Nanobody design against a copper(I)-binding protein

The target was a copper(I)-binding protein from Alphaproteobacteria. Its site combined a largely hydrophobic patch, an exposed strand edge and neighbouring loops.

Target sequence: MTIAKTIFLGAALALASTAASAHDYKVGSLHIVHPWARATAPSAEVGGAYMTIENKGKTADRLLGGSTPIAEKAEVHTMEMVDGVMKMHEVDGGLEIPAGGEASLAPGGYHVMIVGLKQPLKEGERVPLTLKFEKAGSVDVELAIEAFGAKESGKHDHSSMDKSMEKKN

Starting nanobody (VHH): ELQLVESGGGLVQAGGSLTVSCAASGFTPSSIEEGWSRQAPGKERELVAAIDSKGDTAYADTVKGRFTISRDNAKNTLYLQMNSLKPEDTAMYYCAKWFFSPSDFTIYWGQGTQVTVSG

Computed backbone of the complex, before any changes:
Amino acid sequence: MTIAKTIFLGAALALASTAASAHDYKVGSLHIVHPWARATAPSAEVGGAYMTIENKGKTADRLLGGSTPIAEKAEVHTMEMVDGVMKMHEVDGGLEIPAGGEASLAPGGYHVMIVGLKQPLKEGERVPLTLKFEKAGSVDVELAIEAFGAKESGKHDHSSMDKSMEKKN
Amino acid sequence: ELQLVESGGGLVQAGGSLTVSCAASGFTPSSIEEGWSRQAPGKERELVAAIDSKGDTAYADTVKGRFTISRDNAKNTLYLQMNSLKPEDTAMYYCAKWFFSPSDFTIYWGQGTQVTVSG
Repeated sequence: MTIAKTIFLGAALALASTAASAHDYKVGSLHIVHPWARATAPSAEVGGAYMTIENKGKTADRLLGGSTPIAEKAEVHTMEMVDGVMKMHEVDGGLEIPAGGEASLAPGGYHVMIVGLKQPLKEGERVPLTLKFEKAGSVDVELAIEAFGAKESGKHDHSSMDKSMEKKN
Repeated sequence: ELQLVESGGGLVQAGGSLTVSCAASGFTPSSIEEGWSRQAPGKERELVAAIDSKGDTAYADTVKGRFTISRDNAKNTLYLQMNSLKPEDTAMYYCAKWFFSPSDFTIYWGQGTQVTVSG
């Protein structure tokens, strides 16, 4: 039976294509680089998400906020530290991504605050997040959930790093 | 005035145990999360342990199984029990409390207590 060689060997590999760039996303002229968050305690009410947003275009854009099915809201926040008090509040009018430049959302600075978590953020999971831009529109990304206490991302695109990280800091 | 004051730090030999405490005053009991961070000389501050509003906990991999966070709401005090201490646990230990309002999020930090592990 010659049709039997249409065996589904190739179908098993279709999953690899969906592993596409959970670390890089594009919308219009914007590149969203490596969206990530820390794992949380099991009943934590908030989480912080981070990324770099590169603007390859000739006009500025703004990150207005976002949404996720696993929380009540997702907002772009800034933070200030004064005499041991850290205050965080939503960025009025959204966070600018300059033409030909970038915006960095990192621990200790700008971040997407995920408020009213309906479930914990667990290390190794992928969490859906929709980002809303003033000009480019919306884009769906996945947050890579890093270890509790992580200060930076880097594990998803670093499969070769697994062998070497046993010897690093 | 809202204050967090850590205490209980000191010098301890490797393999030993120590409990640090964080006394809170002027706070209402509505914080959504509390935790401990540490900063070794020349290093960035790192998150060590957290306890959420329901009493569930999370730990950094470097301390998991050795450190236990707990709190006593009646005394408004947060604790970190540190067992099997190693020289790399040497750091200034800071406690924090998280508070949220509809439009603002605030984290208060203490001044820190020094833990030094020798040997």

At the start, the nanobody's CDR2 lay against the target's Ala41–Glu45 loop and Phe148. CDR3 covered target Val46, Met88 and Met113 and made backbone hydrogen bonds with the strand carrying Met86 and Met88. Numbering runs sequentially along each chain, not by an antibody scheme. All structures and binding effects here were computed, not measured.

1. The first step put leucine in place of Ala50 and tyrosine in place of Asp52, both in CDR2. The variant ranked far lower than the start and was dropped. Asp52 had hydrogen-bonded to the backbone of target Ser43 and Ala44, whereas tyrosine only rested against Ala41 and Ala44. Leucine met target Phe148, as alanine had. Lost hydrogen bonds or added bulk could have been responsible.

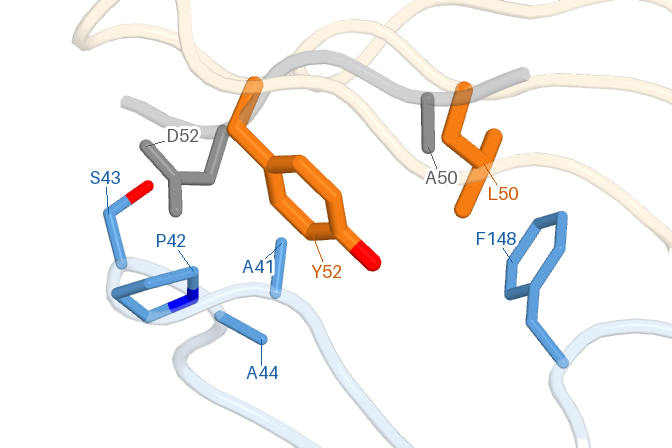
Tyrosine in place of Asp52 and leucine in place of Ala50 near target Ala41–Ala44 and Phe148, with old side chains gray, new ones orange and target residues blue. In every panel, a dashed line is a polar contact in that particular model; the text counts only contacts that most of the models share.

2. Arginine went in place of Ser30 in CDR1 and valine in place of Ala58 in CDR2. Computed binding went up, making this the best design so far. Arginine formed a salt bridge with target Glu45, where serine had made no lasting contact. Valine kept alanine's contacts with target Ala41 and Phe148 and also reached Thr40. Either the charge pairing or the extra packing may have helped.

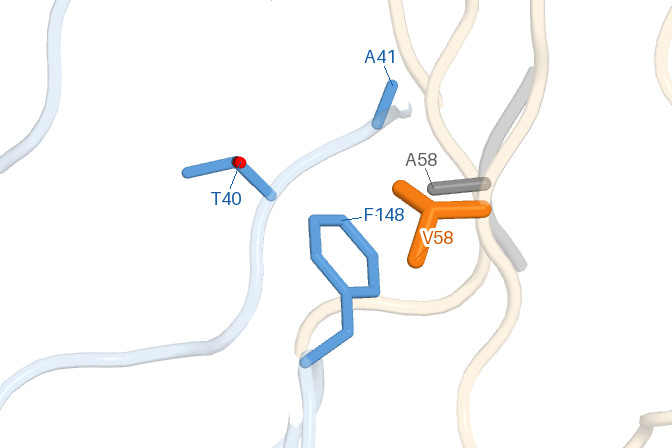
Valine in place of Ala58, with target Thr40, Ala41 and Phe148.

3. CDR3 received leucine in place of Phe100 and tryptophan in place of Phe105. This was a poorer predicted binder and was not kept. Position 100 had little contact to lose. Tryptophan gained packing against target Met88 but lost His77, and binder Ile107 stopped packing against target Met86. The larger ring may have fitted the patch less well, though its effect was not isolated.

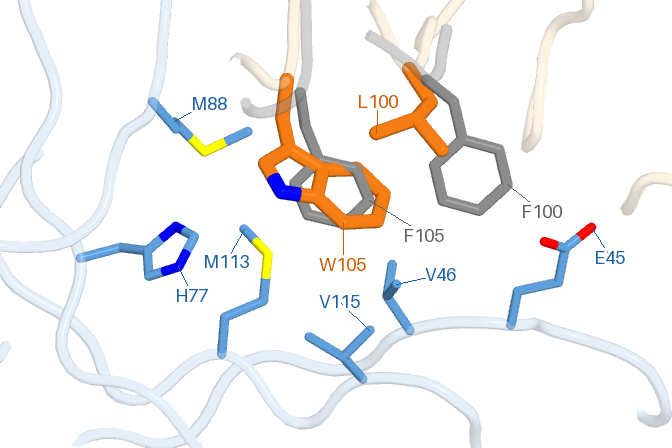
Tryptophan in place of Phe105 and leucine in place of Phe100, with target Glu45, Val46, His77, Met88, Met113 and Val115.

4. With glycine in place of Asp56 in CDR2 and phenylalanine in place of Thr106 in CDR3, the design ranked higher and became the best design so far. Glycine gave up a hydrogen bond to target Ser43. Threonine had touched only target Val85, while phenylalanine also lay against Lys87, whose long carbon chain can suit a ring. Nearby, binder Asp104 gained a salt bridge with that lysine. The closer hold on this strand plausibly helped, but neither swap was tried alone.

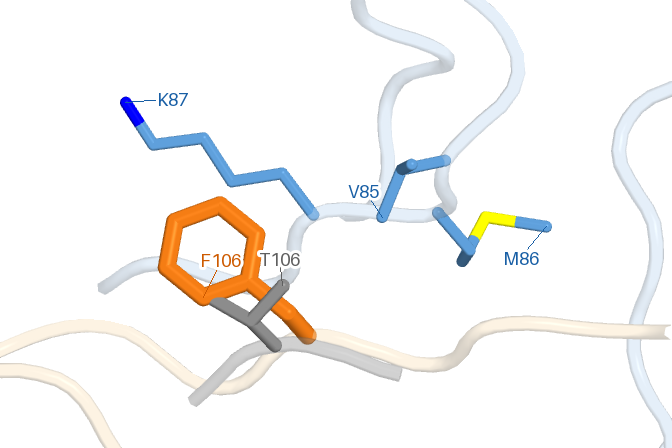
Phenylalanine in place of Thr106, beside target Val85, Met86 and Lys87.

5. Next came valine in place of Arg30 and leucine in place of Asp52. Computed binding went down sharply, and both were discarded. The variant could not be placed reliably on the target. Arg30 had already lost its salt bridge in the best design so far, so the likelier cause was leucine, whose side chain cannot replace aspartate's hydrogen bond to the target Ser43 backbone.

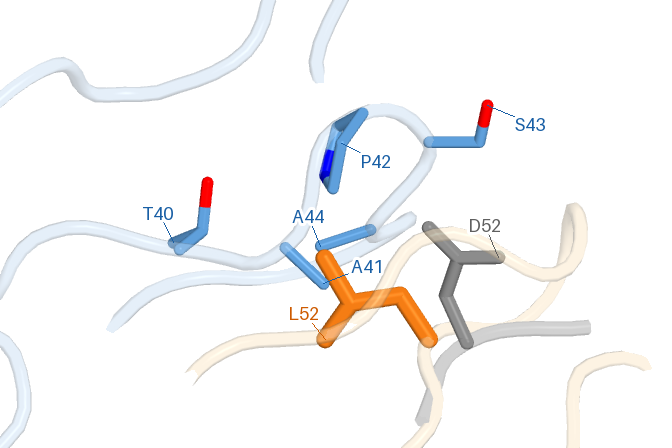
Leucine in place of Asp52, overlaid on the earlier design's pose beside target Thr40–Ala44.

6. Glutamine in place of Glu34 in CDR1 and tyrosine in place of Phe105 left the ranking about the same, and neither was adopted. Position 34 made no lasting target contact in either form. Tyrosine lost target Val115 but kept Val46, His77, Met88 and Met113, along with the backbone bond to Met88. The patch seemed to tolerate a hydroxyl without rewarding it.

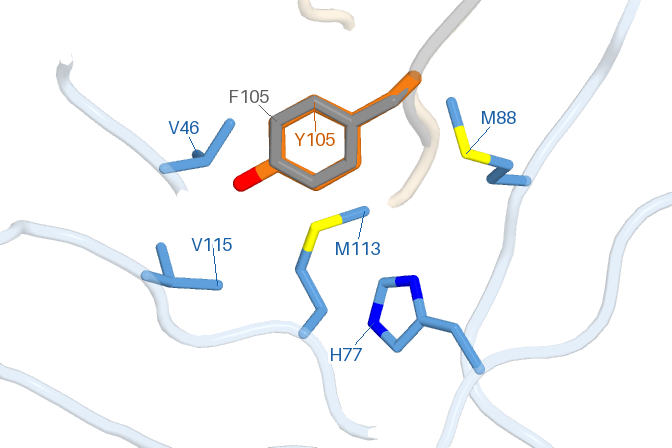
Tyrosine in place of Phe105, among target Val46, His77, Met88, Met113 and Val115.

7. This step put arginine in place of Asp52 and tryptophan in place of Asp104. The variant ranked far lower and was set aside. Its position on the target was uncertain, so new contacts could not be read. The aspartates had supplied a hydrogen bond to the target Ser43 backbone and a salt bridge with target Lys87. A long cation and a bulky neutral ring were probably poor substitutes.

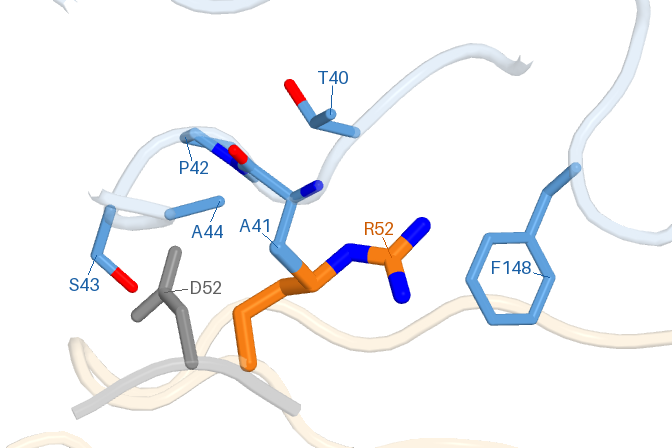
Arginine in place of Asp52, with target Thr40–Ala44 and Phe148.

8. Alanine in place of Asp52, together with tyrosine in place of Phe105, gave a poorer predicted binder that was not kept. Alanine only grazed the target's Ala41–Ala44 loop, the hydrogen bond to Ser43 disappeared, and the nanobody shifted. Tyrosine made the same contacts as in step 6, where it had been tolerated, which pointed to the missing aspartate as the cause.

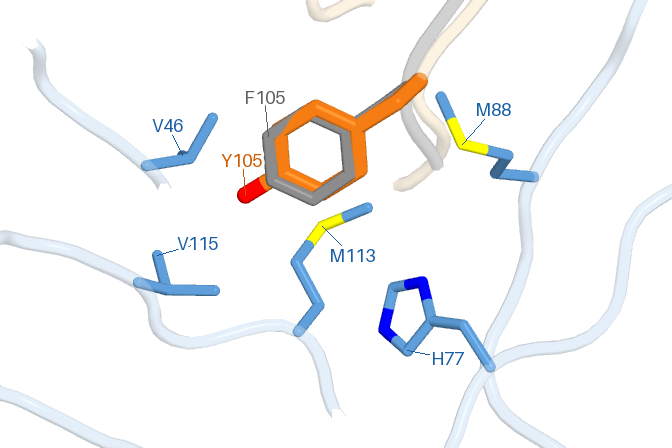
Tyrosine in place of Phe105, with target Val46, His77, Met88, Met113 and Val115.

9. Alanine returned in place of Val58, and phenylalanine went in place of Trp98 in CDR3. Computed binding stayed about level, so the step 4 design stood. Alanine lost target Thr40, while phenylalanine preserved tryptophan's packing against target Val46 and Met88. A smaller ring apparently sufficed, and the Thr40 contact looked dispensable, leaving the source of the gain in step 2 unresolved.

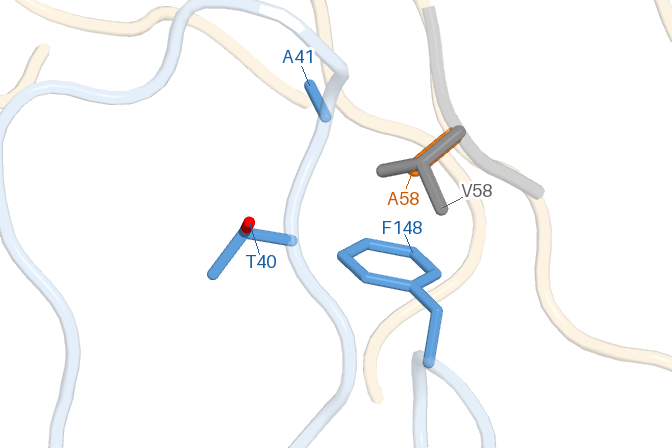
Alanine in place of Val58, near target Thr40, Ala41 and Phe148.

10. With tyrosine in place of Phe105 and leucine in place of Phe106, the variant ranked about the same and was not adopted. This time tyrosine lost target Val46 and kept Val115. Leucine lay against target Val85 and Lys87 as phenylalanine had, suggesting that a sizeable hydrophobic side chain could serve there without being aromatic.

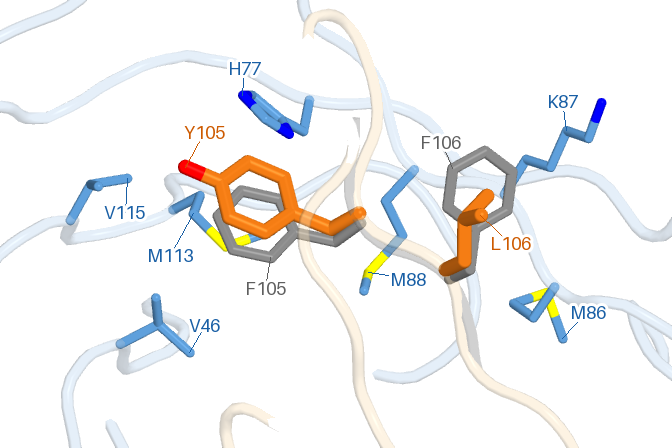
Tyrosine in place of Phe105 and leucine in place of Phe106, with target Val46, His77, Met86–Met88, Met113 and Val115.

11. Leucine went in place of Val58 and asparagine in place of Trp98. Computed binding went down, and the swaps were dropped. Leucine kept valine's contacts and added target Ala39. The small, polar asparagine lost tryptophan's hold on target Val46 and Met88. Since phenylalanine had been tolerated there, uncovering this hydrophobic surface seemed the likelier cause.

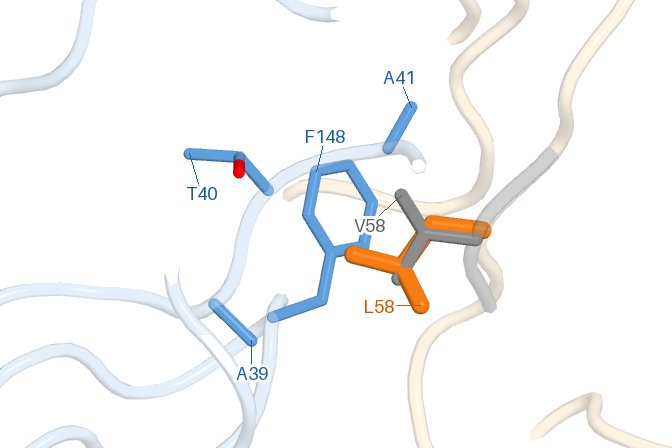
Leucine in place of Val58, with target Ala39, Thr40, Ala41 and Phe148.

12. Lysine in place of Arg30 and tyrosine in place of Phe105 produced a comparable predicted binder, and the best design so far was unchanged. Neither basic side chain at position 30 engaged the target steadily. Tyrosine again lost target Val115 while keeping the other contacts, consistent with the two rings being nearly interchangeable.

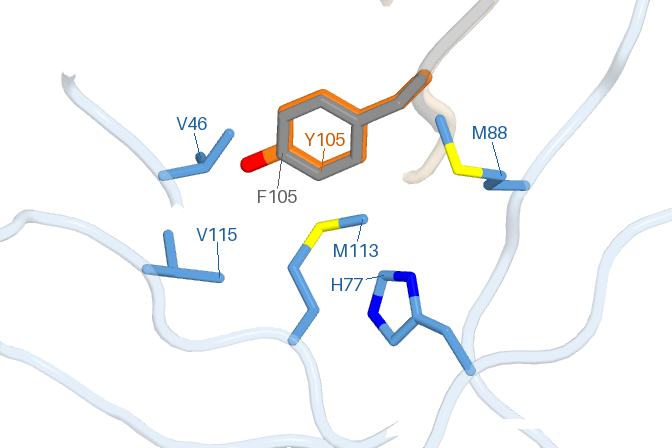
Tyrosine in place of Phe105, beside target Val46, His77, Met88, Met113 and Val115.

13. CDR3 took isoleucine in place of Phe105 and proline in place of Tyr108. The ranking hardly moved, and neither swap was carried forward. Isoleucine kept the backbone bond to target Met88 but packed only against Met113, while proline touched target Val85 as tyrosine had. Binder Phe100 picked up target Val46, perhaps compensating, but the contacts did not fully explain why so much lost packing cost so little.

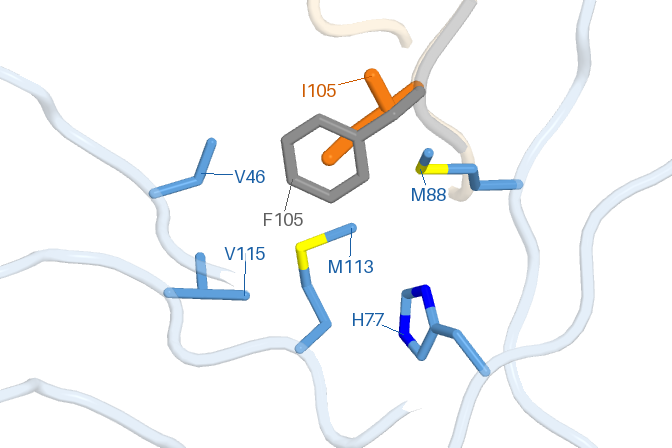
Isoleucine in place of Phe105, with target Val46, His77, Met88, Met113 and Val115.

14. Phenylalanine went in place of Arg30 and tyrosine in place of Trp98. Computed binding was essentially unchanged, and the swaps were not kept. Position 30 still had no stable partner. Tyrosine lost target Val46 and only brushed Met88. Its ring may have filled space that asparagine could not, although the contacts alone did not account for the difference.

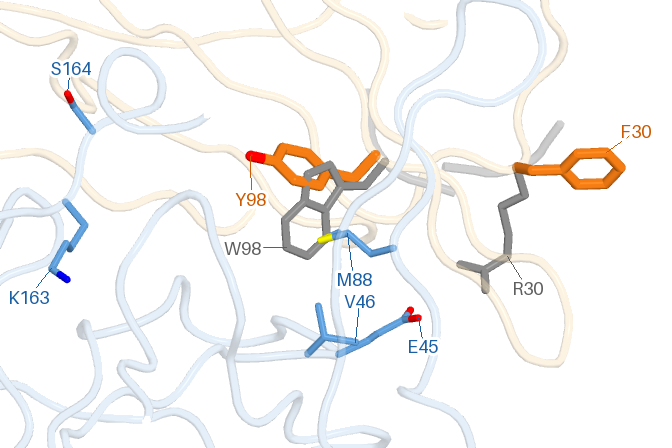
Tyrosine in place of Trp98 and phenylalanine in place of Arg30, with target residues including Glu45, Val46 and Met88.

15. CDR2 received arginine in place of Gly56 and proline in place of Val58. The result was a far poorer predicted binder and was discarded. No trustworthy arrangement of the complex emerged. Glycine had skimmed target Ala41 and Pro42, and valine had rested against target Thr40, Ala41 and Phe148. Arginine may have crowded the target loop, or proline may have distorted the binder's backbone.

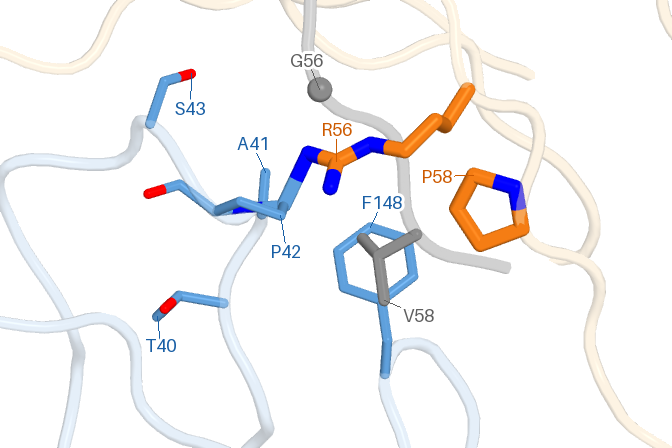
Proline in place of Val58 and arginine in place of Gly56, with target Thr40–Ser43 and Phe148.

The best design overall came from step 4. It carried Arg30, Gly56, Val58 and Phe106, ranked far higher than the start and had a confidently predicted interface.

Final nanobody: ELQLVESGGGLVQAGGSLTVSCAASGFTPRSIEEGWSRQAPGKERELVAAIDSKGGTVYADTVKGRFTISRDNAKNTLYLQMNSLKPEDTAMYYCAKWFFSPSDFFIYWGQGTQVTVSG

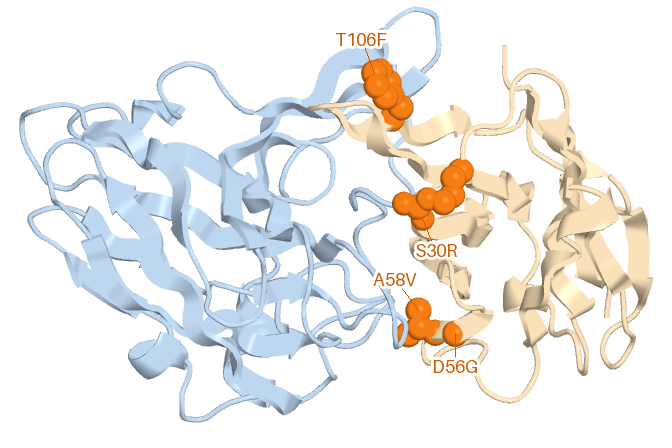
The whole final complex, with the target pale blue, the binder pale orange and side chains that differ from the start as orange spheres.

At the target's Thr40–Glu45 loop, the predictions favored aspartate at binder position 52, a short side chain able to accept a hydrogen bond from the target backbone. Every variant with tyrosine, leucine, arginine or alanine there ranked lower, though each carried a second swap. Valine or alanine at binder position 58 suited target Ala41 and Phe148, while proline there together with arginine at 56 was a combination to avoid.

At the hydrophobic patch and strand edge, the favored designs kept backbone hydrogen bonds from binder positions 105 and 107 to target Met88 and Met86. The predictions preferred an aromatic ring at binder position 98 to the small, polar asparagine. Position 105 accepted phenylalanine, tyrosine or isoleucine, whereas the variant with tryptophan ranked lower. Phenylalanine or leucine at 106 suited target Val85 and Lys87, with binder Asp104 pairing with that lysine's charge. Binder position 30 made no lasting contact in the final design and showed no clear preference.